# Swapping side chains in a nanobody against an SRPBCC family protein

The target is an SRPBCC family protein from Actinomycetes bacterium.

Target sequence: MPELRPASHRRCRRAQRVYSGDRSTFAAPGARGFGISHLMGVAREAVTVRLPADRAFDLWTDLSRWATFIDGFARVERTDGSWPGEGAKLVWRSGPAGRGVVTERVVASEPGERFVTQVFEERLRGAQAVLFEPVDVESTRVDMELDYSLTHGGPLSGITDLLFIRRAQTDAIRRTLRRFATEAAEEARL

Starting nanobody, numbered sequentially along the chain: QVQLVETGGGLVQPGGSLRLSCAASGFTSSILYMGWARQVPGKGLEWVSYISLMGNTDYQDSVKGRFTISRDNAKSTVYLQMNSLKPEDTAVYYCATSRRFSRDLDSFSSWGQGTQVTVSS

In silico complex, binder last:
Amino acid sequence: MPELRPASHRRCRRAQRVYSGDRSTFAAPGARGFGISHLMGVAREAVTVRLPADRAFDLWTDLSRWATFIDGFARVERTDGSWPGEGAKLVWRSGPAGRGVVTERVVASEPGERFVTQVFEERLRGAQAVLFEPVDVESTRVDMELDYSLTHGGPLSGITDLLFIRRAQTDAIRRTLRRFATEAAEEARL
Amino acid sequence: QVQLVETGGGLVQPGGSLRLSCAASGFTSSILYMGWARQVPGKGLEWVSYISLMGNTDYQDSVKGRFTISRDNAKSTVYLQMNSLKPEDTAVYYCATSRRFSRDLDSFSSWGQGTQVTVSS
Repeated sequence: MPELRPASHRRCRRAQRVYSGDRSTFAAPGARGFGISHLMGVAREAVTVRLPADRAFDLWTDLSRWATFIDGFARVERTDGSWPGEGAKLVWRSGPAGRGVVTERVVASEPGERFVTQVFEERLRGAQAVLFEPVDVESTRVDMELDYSLTHGGPLSGITDLLFIRRAQTDAIRRTLRRFATEAAEEARL
Repeated sequence: QVQLVETGGGLVQPGGSLRLSCAASGFTSSILYMGWARQVPGKGLEWVSYISLMGNTDYQDSVKGRFTISRDNAKSTVYLQMNSLKPEDTAVYYCATSRRFSRDLDSFSSWGQGTQVTVSS
């Protein structure tokens, strides 16, 4: 291993951040991407909230608060396992004209650091990662990223569909994070 | 902890092909991004490609169109098919995992031991 350091360097260097939002690699041309999995993308946004990372994580994973910040959330229909622990499953329903029924399974739950779920909807499946990076003792950068593929790739699956879908997902993430920042500010006053 | 093991390196003539493999073990269910970096003689380490859990890919410009990354999630294995190899592709190739969809090598967290690829007449 060259000077890259063995595993012990741990995130010290602060992963830079800067995803300028939509810079993602579209799934398009590239390859031998013939067929259904053509329609893939990554959507991401970030926000800084006025809570320490442990408290931001606790707020994010509290299902009783999801109606206040998760875009489109209407209600929980079912849970299995010990939410928000690894392996826990959640079925929730969005409001009208929303995402329909959404199933999430927790694949990583690292308090104050990272929460990852696999998400399944009628037309989309993906991995949703939320990272919590302390900015200082009272504030945290919350970075939300959805790595997705569409479950129905049609014959018109081209660049236009990718752009609209990625924009819609990015906008939904942005709305969620803005609302979360508002909830976090209210939580900090308690 | 994730352990990564690369295989498939070797000596090949210009224009030839090689396929690298990287098998992950340990806590593999939480791996979102896997990718490749390379240490070119006389240069620093540089990012080559990565692939997300769902199959989203990205490539360094100098390899785009020649290299193809793919992933078998059931085997926790990522592959790099390298075609039309050039002498400047000679390097030690490392497999790594990442917590973010980023070209930044600082985002990579677990690294394999590397496998040598030599492109030479």

Every structure and effect on binding described here comes from computation, not experiment.

## Design 1

Q: True or false: with N56→Y/F101→Y, the binder is predicted to bind less well than the starting nanobody.

A: True, far less well. In CDR2, N56 lies against target M40, G41 and V42, hydrogen bonding to D147 and the G41 backbone. In CDR3, F101 rests on target V42 and bonds through its backbone to R44. The variant cannot be placed reliably, so neither swap can be singled out. The start remains the running best.

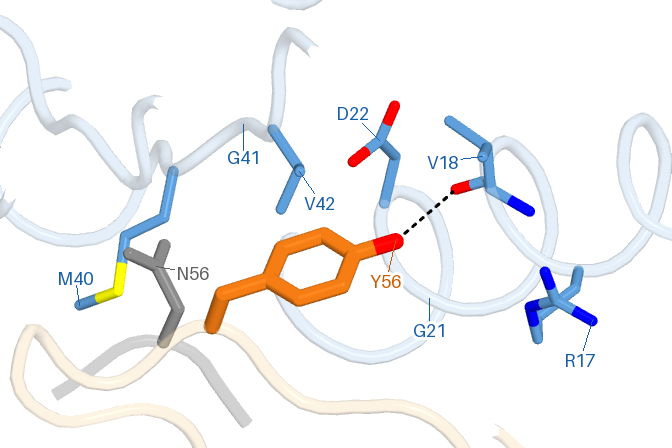
N56→Y near target M40, G41 and V42, with the old side chain gray, the new one orange and target residues blue. Each close-up shows one of several predicted models, with close polar atoms joined by dashes; some don't hold up in repeat predictions, and the text doesn't count them.

## Design 2

Q: How would binding shift if the binder took on S29→T/D106→S?

A: It is predicted to stay about the same. S29 in CDR1 only grazes target V107, and threonine makes no lasting contact in the shifted pose. Position 106 in CDR3 has no steady partner before or after. Neither swap is kept.

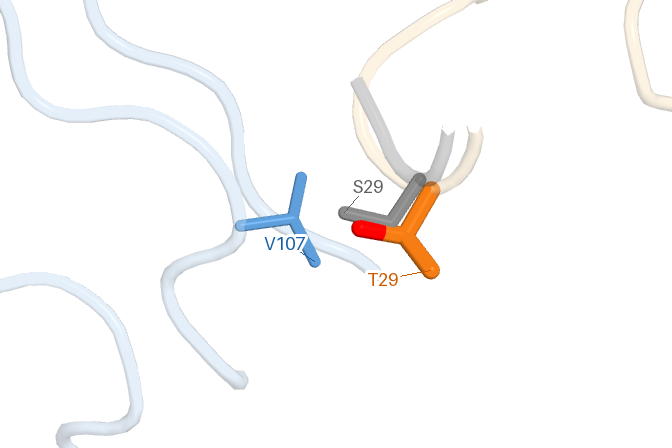
S29→T beside target V107.

## Design 3

Q: Should I expect S30→L/D58→R to leave binding intact, or change it?

A: Expect a change for the better. S30 in CDR1 merely brushes the target, whereas leucine settles against target Y19, D22 and V116 and makes a backbone hydrogen bond to R114. The pose shifts, bringing binder F27 onto target Y19 and binder L53 and N73 to target F26, while binder L32 loosens from target V116.

Position 58 in CDR2 has no steady contact either way, so added nonpolar contact at 30 is the likelier cause, though it is not isolated. Both swaps enter the running best.

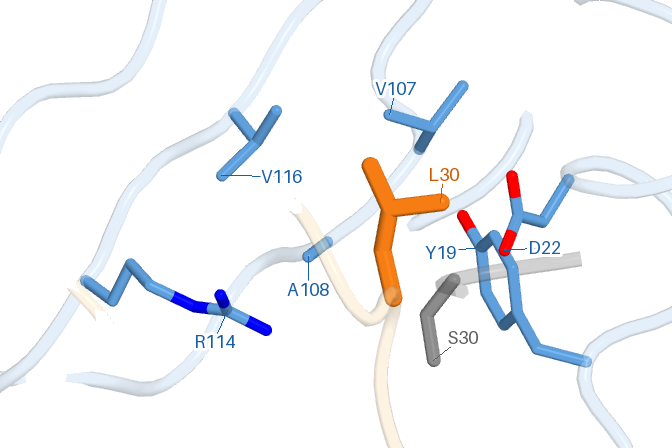
S30→L among target Y19, D22, R114 and V116.

## Design 4

Q: True or false: with L53→R, predicted binding falls below that of the running best.

A: True, far below. L53 in CDR2 leans on target F26 and bonds through its backbone to target D147. The arginine variant has no dependable pose, but a long, charged side chain plausibly suits this nonpolar contact poorly. Leucine stays.

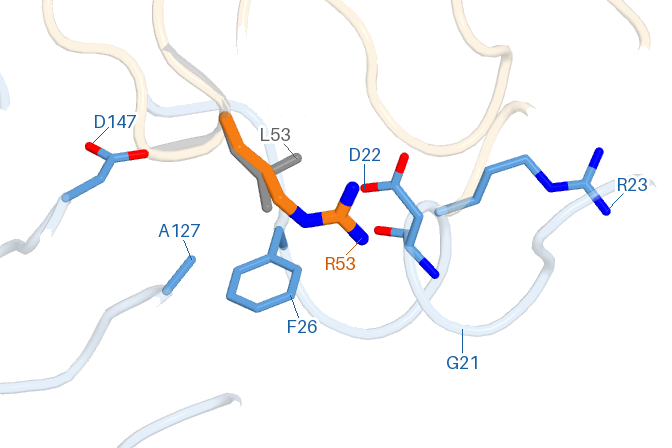
L53→R laid onto the earlier pose, near target R23, F26 and D147.

## Design 5

Q: How would binding respond to F27→Y/L32→V?

A: It is predicted to weaken sharply. In CDR1, F27 sits against target V18 and Y19, while L32 skims target R114, V116 and A129. The swaps only add a hydroxyl and shorten a side chain, and with no trustworthy pose the contacts cannot explain so large a loss. Both are dropped.

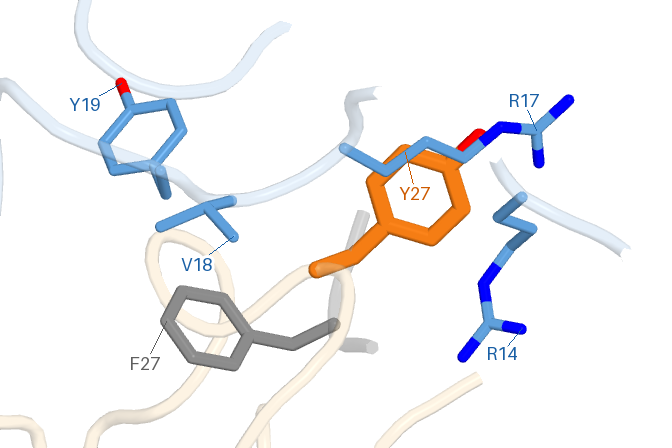
F27→Y laid onto the earlier pose, near target V18 and Y19.

## Design 6

Q: Should I expect S52→L/R99→W/R100→K to preserve binding, or change it?

A: Expect a large change for the worse. S52 in CDR2 hydrogen bonds to target D147. In CDR3, R99 and R100 both touch target L131, and R100 forms salt bridges with target E133 and D143. Leucine lacks serine's hydroxyl, tryptophan removes a charge and lysine offers fewer hydrogen bonds than arginine. Any of these could matter, as the variant's placement is uncertain. None is kept.

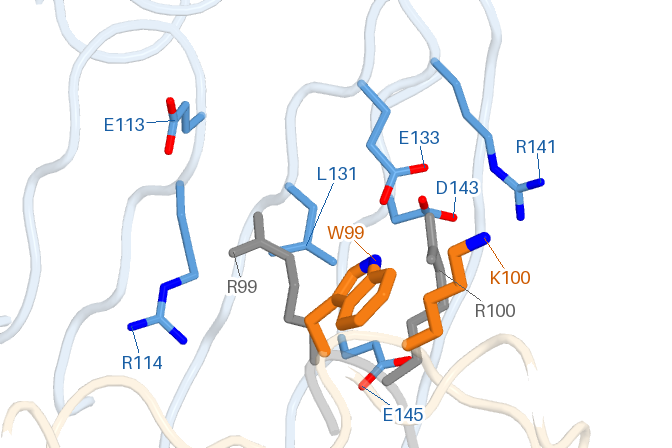
R99→W/R100→K laid onto the earlier pose, near target R114, L131, E133 and D143.

## Design 7

Q: True or false: with L32→Q, the binder is no longer predicted to match the running best.

A: False; it is predicted to bind about as well. Leucine lightly touches target R114, V116 and A129. In a different pose, glutamine sits closer against them and hydrogen bonds to R114. The cost of taking its amide out of water may offset that bond. The running best keeps leucine.

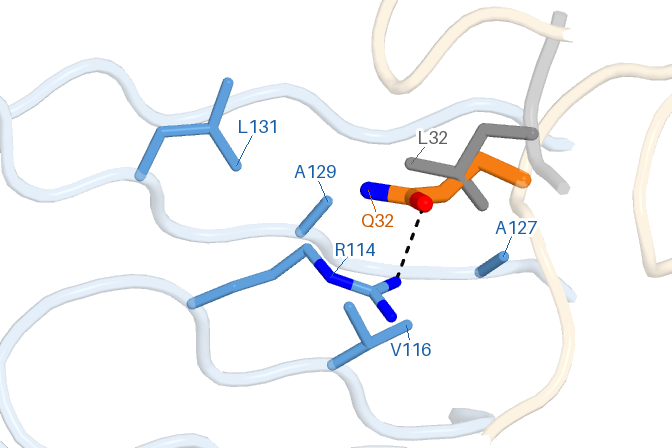
L32→Q beside target R114, V116 and A129.

## Design 8

Q: How would binding shift with L30→F?

A: It is predicted to strengthen. Leucine's contacts with target Y19, D22, R114 and V116 give way to a ring resting on target V107, and the shifted pose returns binder L32 to target V116. This lone swap earns the credit, perhaps by seating CDR1 better on the two valines. F30 joins the running best.

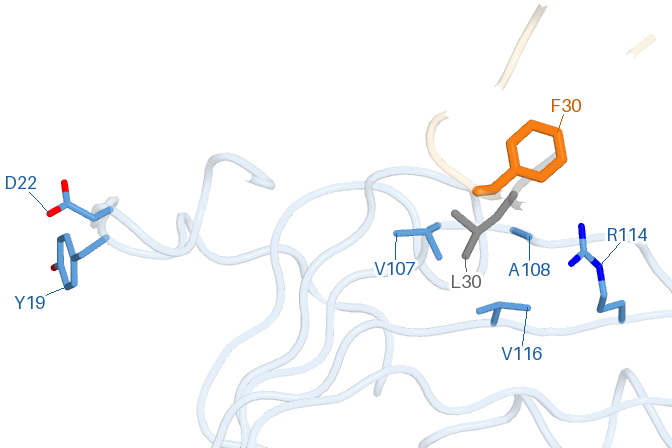
L30→F among target Y19, D22, V107 and V116.

## Design 9

Q: Should I expect M54→H to leave binding intact, or alter it?

A: Expect it to become much worse. M54 in CDR2 stretches across target R125, G126, D147, Y148 and S149. Histidine keeps the backbone bond to D147 but loses R125 and S149 as the pose shifts. A rigid, polar ring probably follows this surface less well than flexible methionine, which stays.

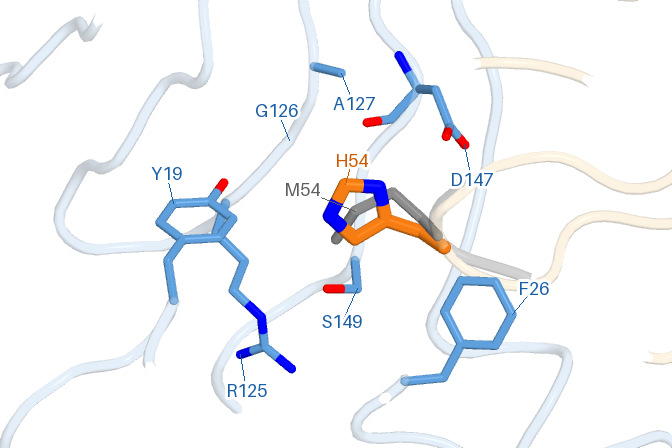
M54→H near target R125, G126, D147 and S149, with the old binder laid onto the new pose.

## Design 10

Q: True or false: with L53→F/S102→A/R103→S, predicted binding is weaker than for the running best.

A: False; predicted binding improves. F53 keeps the backbone bond to target D147 but leaves target F26. In CDR3, position 102 still grazes target R44, and 103 still has no steady partner.

As the pose shifts, binder S29 bonds to target R114, binder F30 reaches target V116, and binder L32 moves from V116 to target A129. Binder R100 loses its salt bridges to target E133 and D143. This mixed exchange credits no single swap, and all three carry forward.

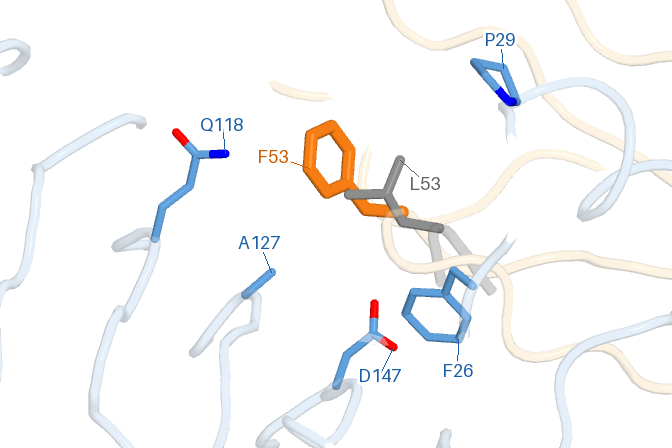
L53→F near target F26, Q118, A127 and D147.

## Design 11

Q: How would binding shift if the binder took on F53→L/L105→I?

A: It is predicted to weaken greatly. L53 loses the backbone bond to target D147 and only brushes A127. In the shifted pose, I105 in CDR3 finds target Y19 and binder M54 finds target A127, but the CDR1 contacts just gained disappear. The ring at 53 may help hold that arrangement, though the paired swap leaves doubt. Neither is kept.

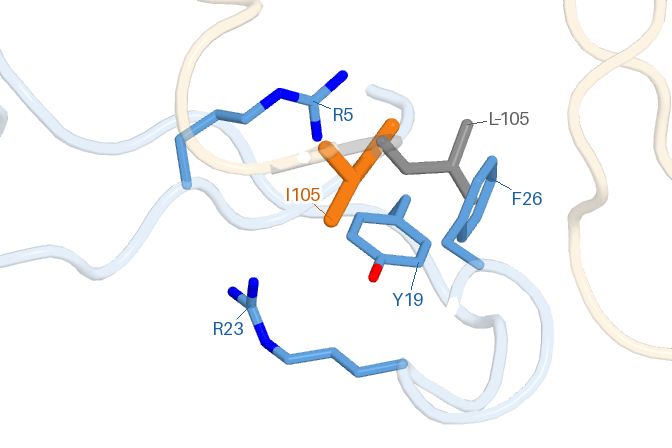
L105→I near target Y19, R23 and F26, with the old binder laid onto the new pose.

## Design 12

Q: Should I expect Y33→W/S52→R to leave binding as it is, or change it?

A: Expect a steep decline. Y33 in CDR1 touches and hydrogen bonds to target E145, while tryptophan finds no lasting contact. R52 trades serine's bond to target D147 for contact with V42 and D147 and a salt bridge to E145. Binder F53 and N56 also lose their bonds to target D147 and G41, respectively, suggesting that the added bulk displaces CDR2. The running best stands.

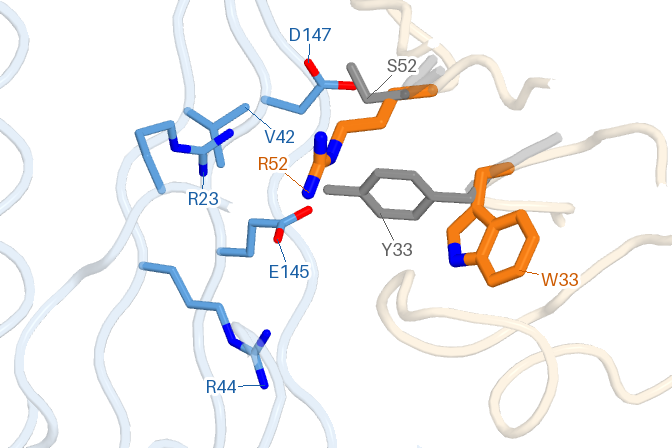
Y33→W/S52→R beside target V42, E145 and D147.

## Design 13

Q: True or false: L32→F/F53→L/G55→L lowers predicted binding.

A: True, by a wide margin. Beforehand, binder L32 rests on target A129, binder F53 bonds to target D147, and G55 in CDR2 skims target M40. Larger side chains at 32 and 55 might crowd the interface or strain a loop, but no reliable pose emerges to show it. All three swaps are dropped.

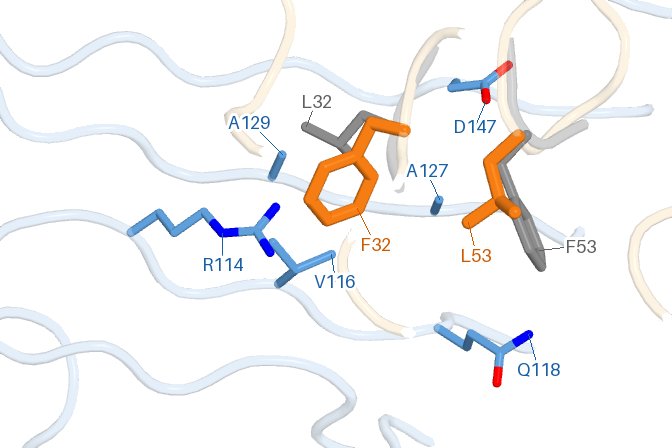
L32→F/F53→L laid onto the earlier pose, near target V116, A129 and D147.

## Design 14

Q: How would binding respond to S29→Y/F30→W?

A: It is predicted to fall a long way. Y29 loses serine's hydrogen bond to target R114. W30 keeps target V107 and the backbone bond to R114 but gives up V116, and binder M54 slips off target Y148. Two enlarged neighbors may be more than CDR1 can fit here. The running best is unchanged.

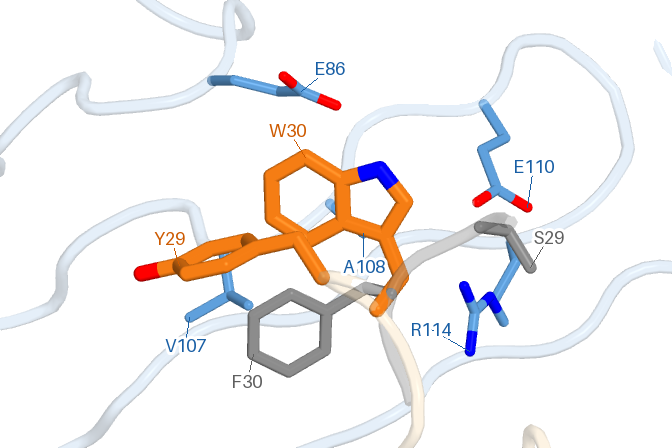
S29→Y/F30→W near target V107 and R114, with the old binder laid onto the new pose.

## Design 15

Q: Should I expect F30→K/N56→Q to preserve binding, or change it?

A: Expect a change much for the worse. K30 gives up the ring's contact with target V107 and V116, along with the backbone bond to R114. Q56 loses asparagine's bonds to target G41 and D147, and both new residues make only glancing contact in a different pose. Charge probably suits the valines poorly, and the longer amide may overshoot its partners. Neither swap is kept.

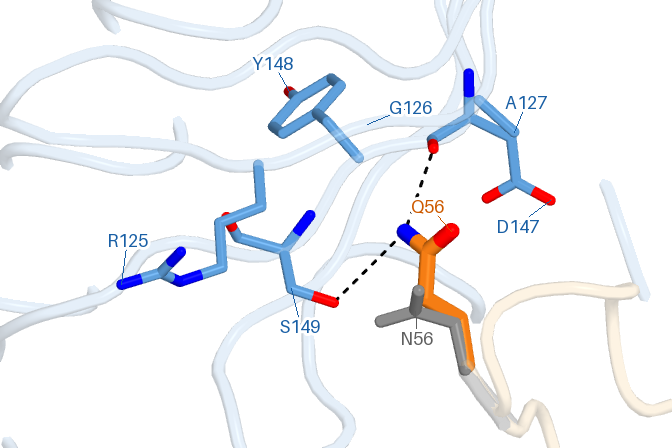
N56→Q near target G126, D147 and Y148, with the old binder laid onto the new pose.

## Design 16

Q: True or false: with S52→N/F101→W, the binder is predicted to trail the running best.

A: True, it is predicted to bind less well. N52 still hydrogen bonds to target D147. W101 retains phenylalanine's contacts with target R44, L131, D143 and E145 but loses A129. The pose differs, perhaps to accommodate the larger side chains. S52 and F101 stay.

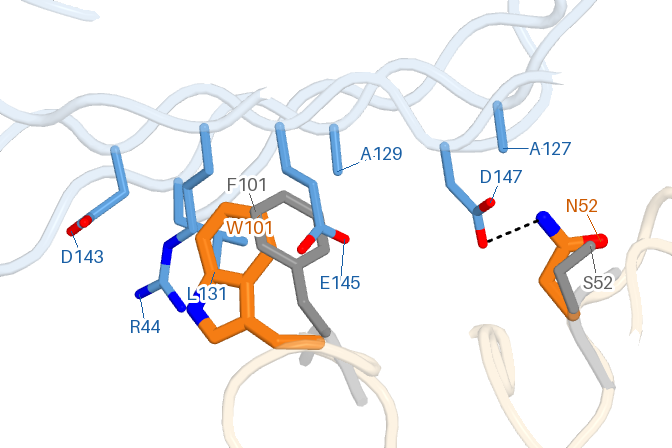
S52→N/F101→W near target R44, A129, E145 and D147, with the old binder laid onto the new pose.

## Design 17

Q: How would binding shift with F30→L/L105→I?

A: It is predicted to strengthen. In a different pose, L30 keeps target V107 and the backbone bond to R114, exchanging V116 for A108. Binder position 105 has no steady contact before or after. Phenylalanine beats leucine in design 8, so the preference at 30 may depend on the surrounding sequence, or I105 may act indirectly. Both swaps enter the running best.

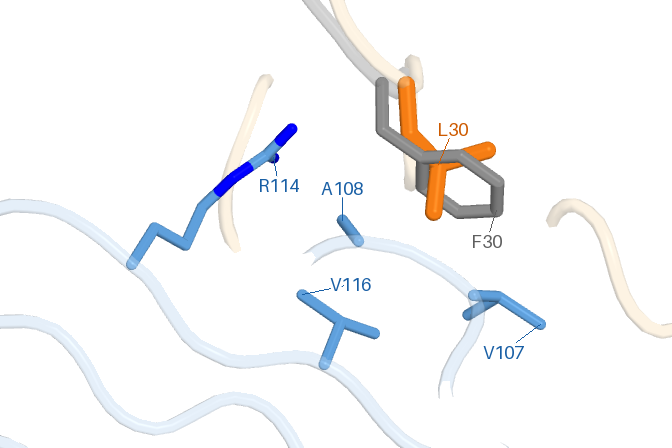
F30→L near target V107, A108, R114 and V116, with the old binder laid onto the new pose.

## Design 18

Q: Should I expect F101→D/S103→K to leave binding intact, or change it?

A: Expect a large loss. F101 now lies across target A127, A129, E145 and D147, with a backbone bond to E145, while binder S103 has no steady partner. The variant cannot be positioned with confidence, but replacing a ring with a negative charge beside acidic residues is the likelier problem. Both swaps are dropped.

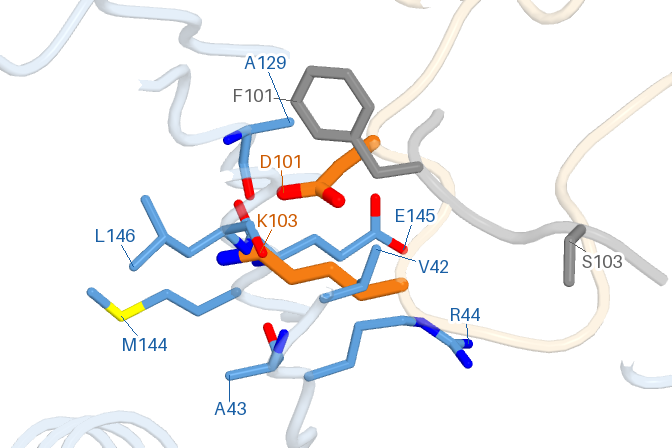
F101→D/S103→K laid onto the earlier pose, near target R44, A129 and E145.

## The overall best

Design 17 is the overall best, with a confidently modelled interface and far better predicted binding than the start. It carries S30→L/L53→F/D58→R/S102→A/R103→S/L105→I.

Final sequence: QVQLVETGGGLVQPGGSLRLSCAASGFTSLILYMGWARQVPGKGLEWVSYISFMGNTRYQDSVKGRFTISRDNAKSTVYLQMNSLKPEDTAVYYCATSRRFASDIDSFSSWGQGTQVTVSS

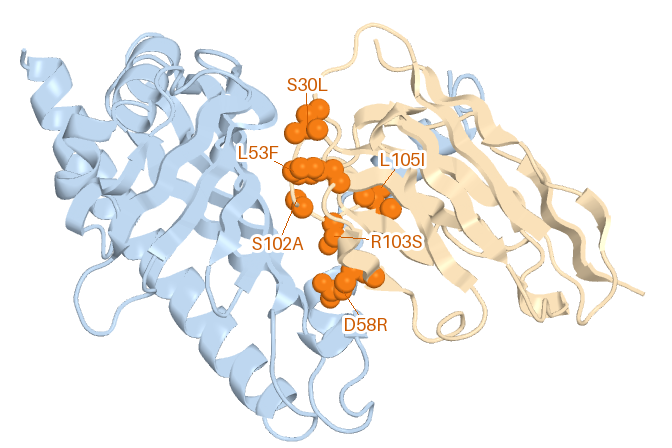
The final complex, with the target pale blue, the binder pale orange and side chains that differ from the start as orange spheres.

## What this target wants

The predictions favor nonpolar side chains laid across the target's strands. In the final model, binder L30 and L32 cover target V107, A108 and V116, binder F53 meets target V107, V116, Q118 and A127, and binder M54 meets target Q118, F120 and G126. Leucine or phenylalanine suits position 30, depending on context, and 32 tolerates glutamine. The best designs have phenylalanine at 53 and 101 and flexible methionine at 54.

Around these, the predictions favor well-fitted polar partners. Binder S29 hydrogen bonds to target R114, and binder Y33 and N56 to target D147. Binder R99 pairs with target E110, and binder R100 with target D143 and E145.

They disfavor arginine at 53 and histidine at 54. Less certainly, since the swaps come in groups, they also disfavor charge at 30 or 101 and extra bulk at 29, 33, 52, 55 or 56. Even small swaps can move the modelled binder, so weigh each new contact against what is lost elsewhere.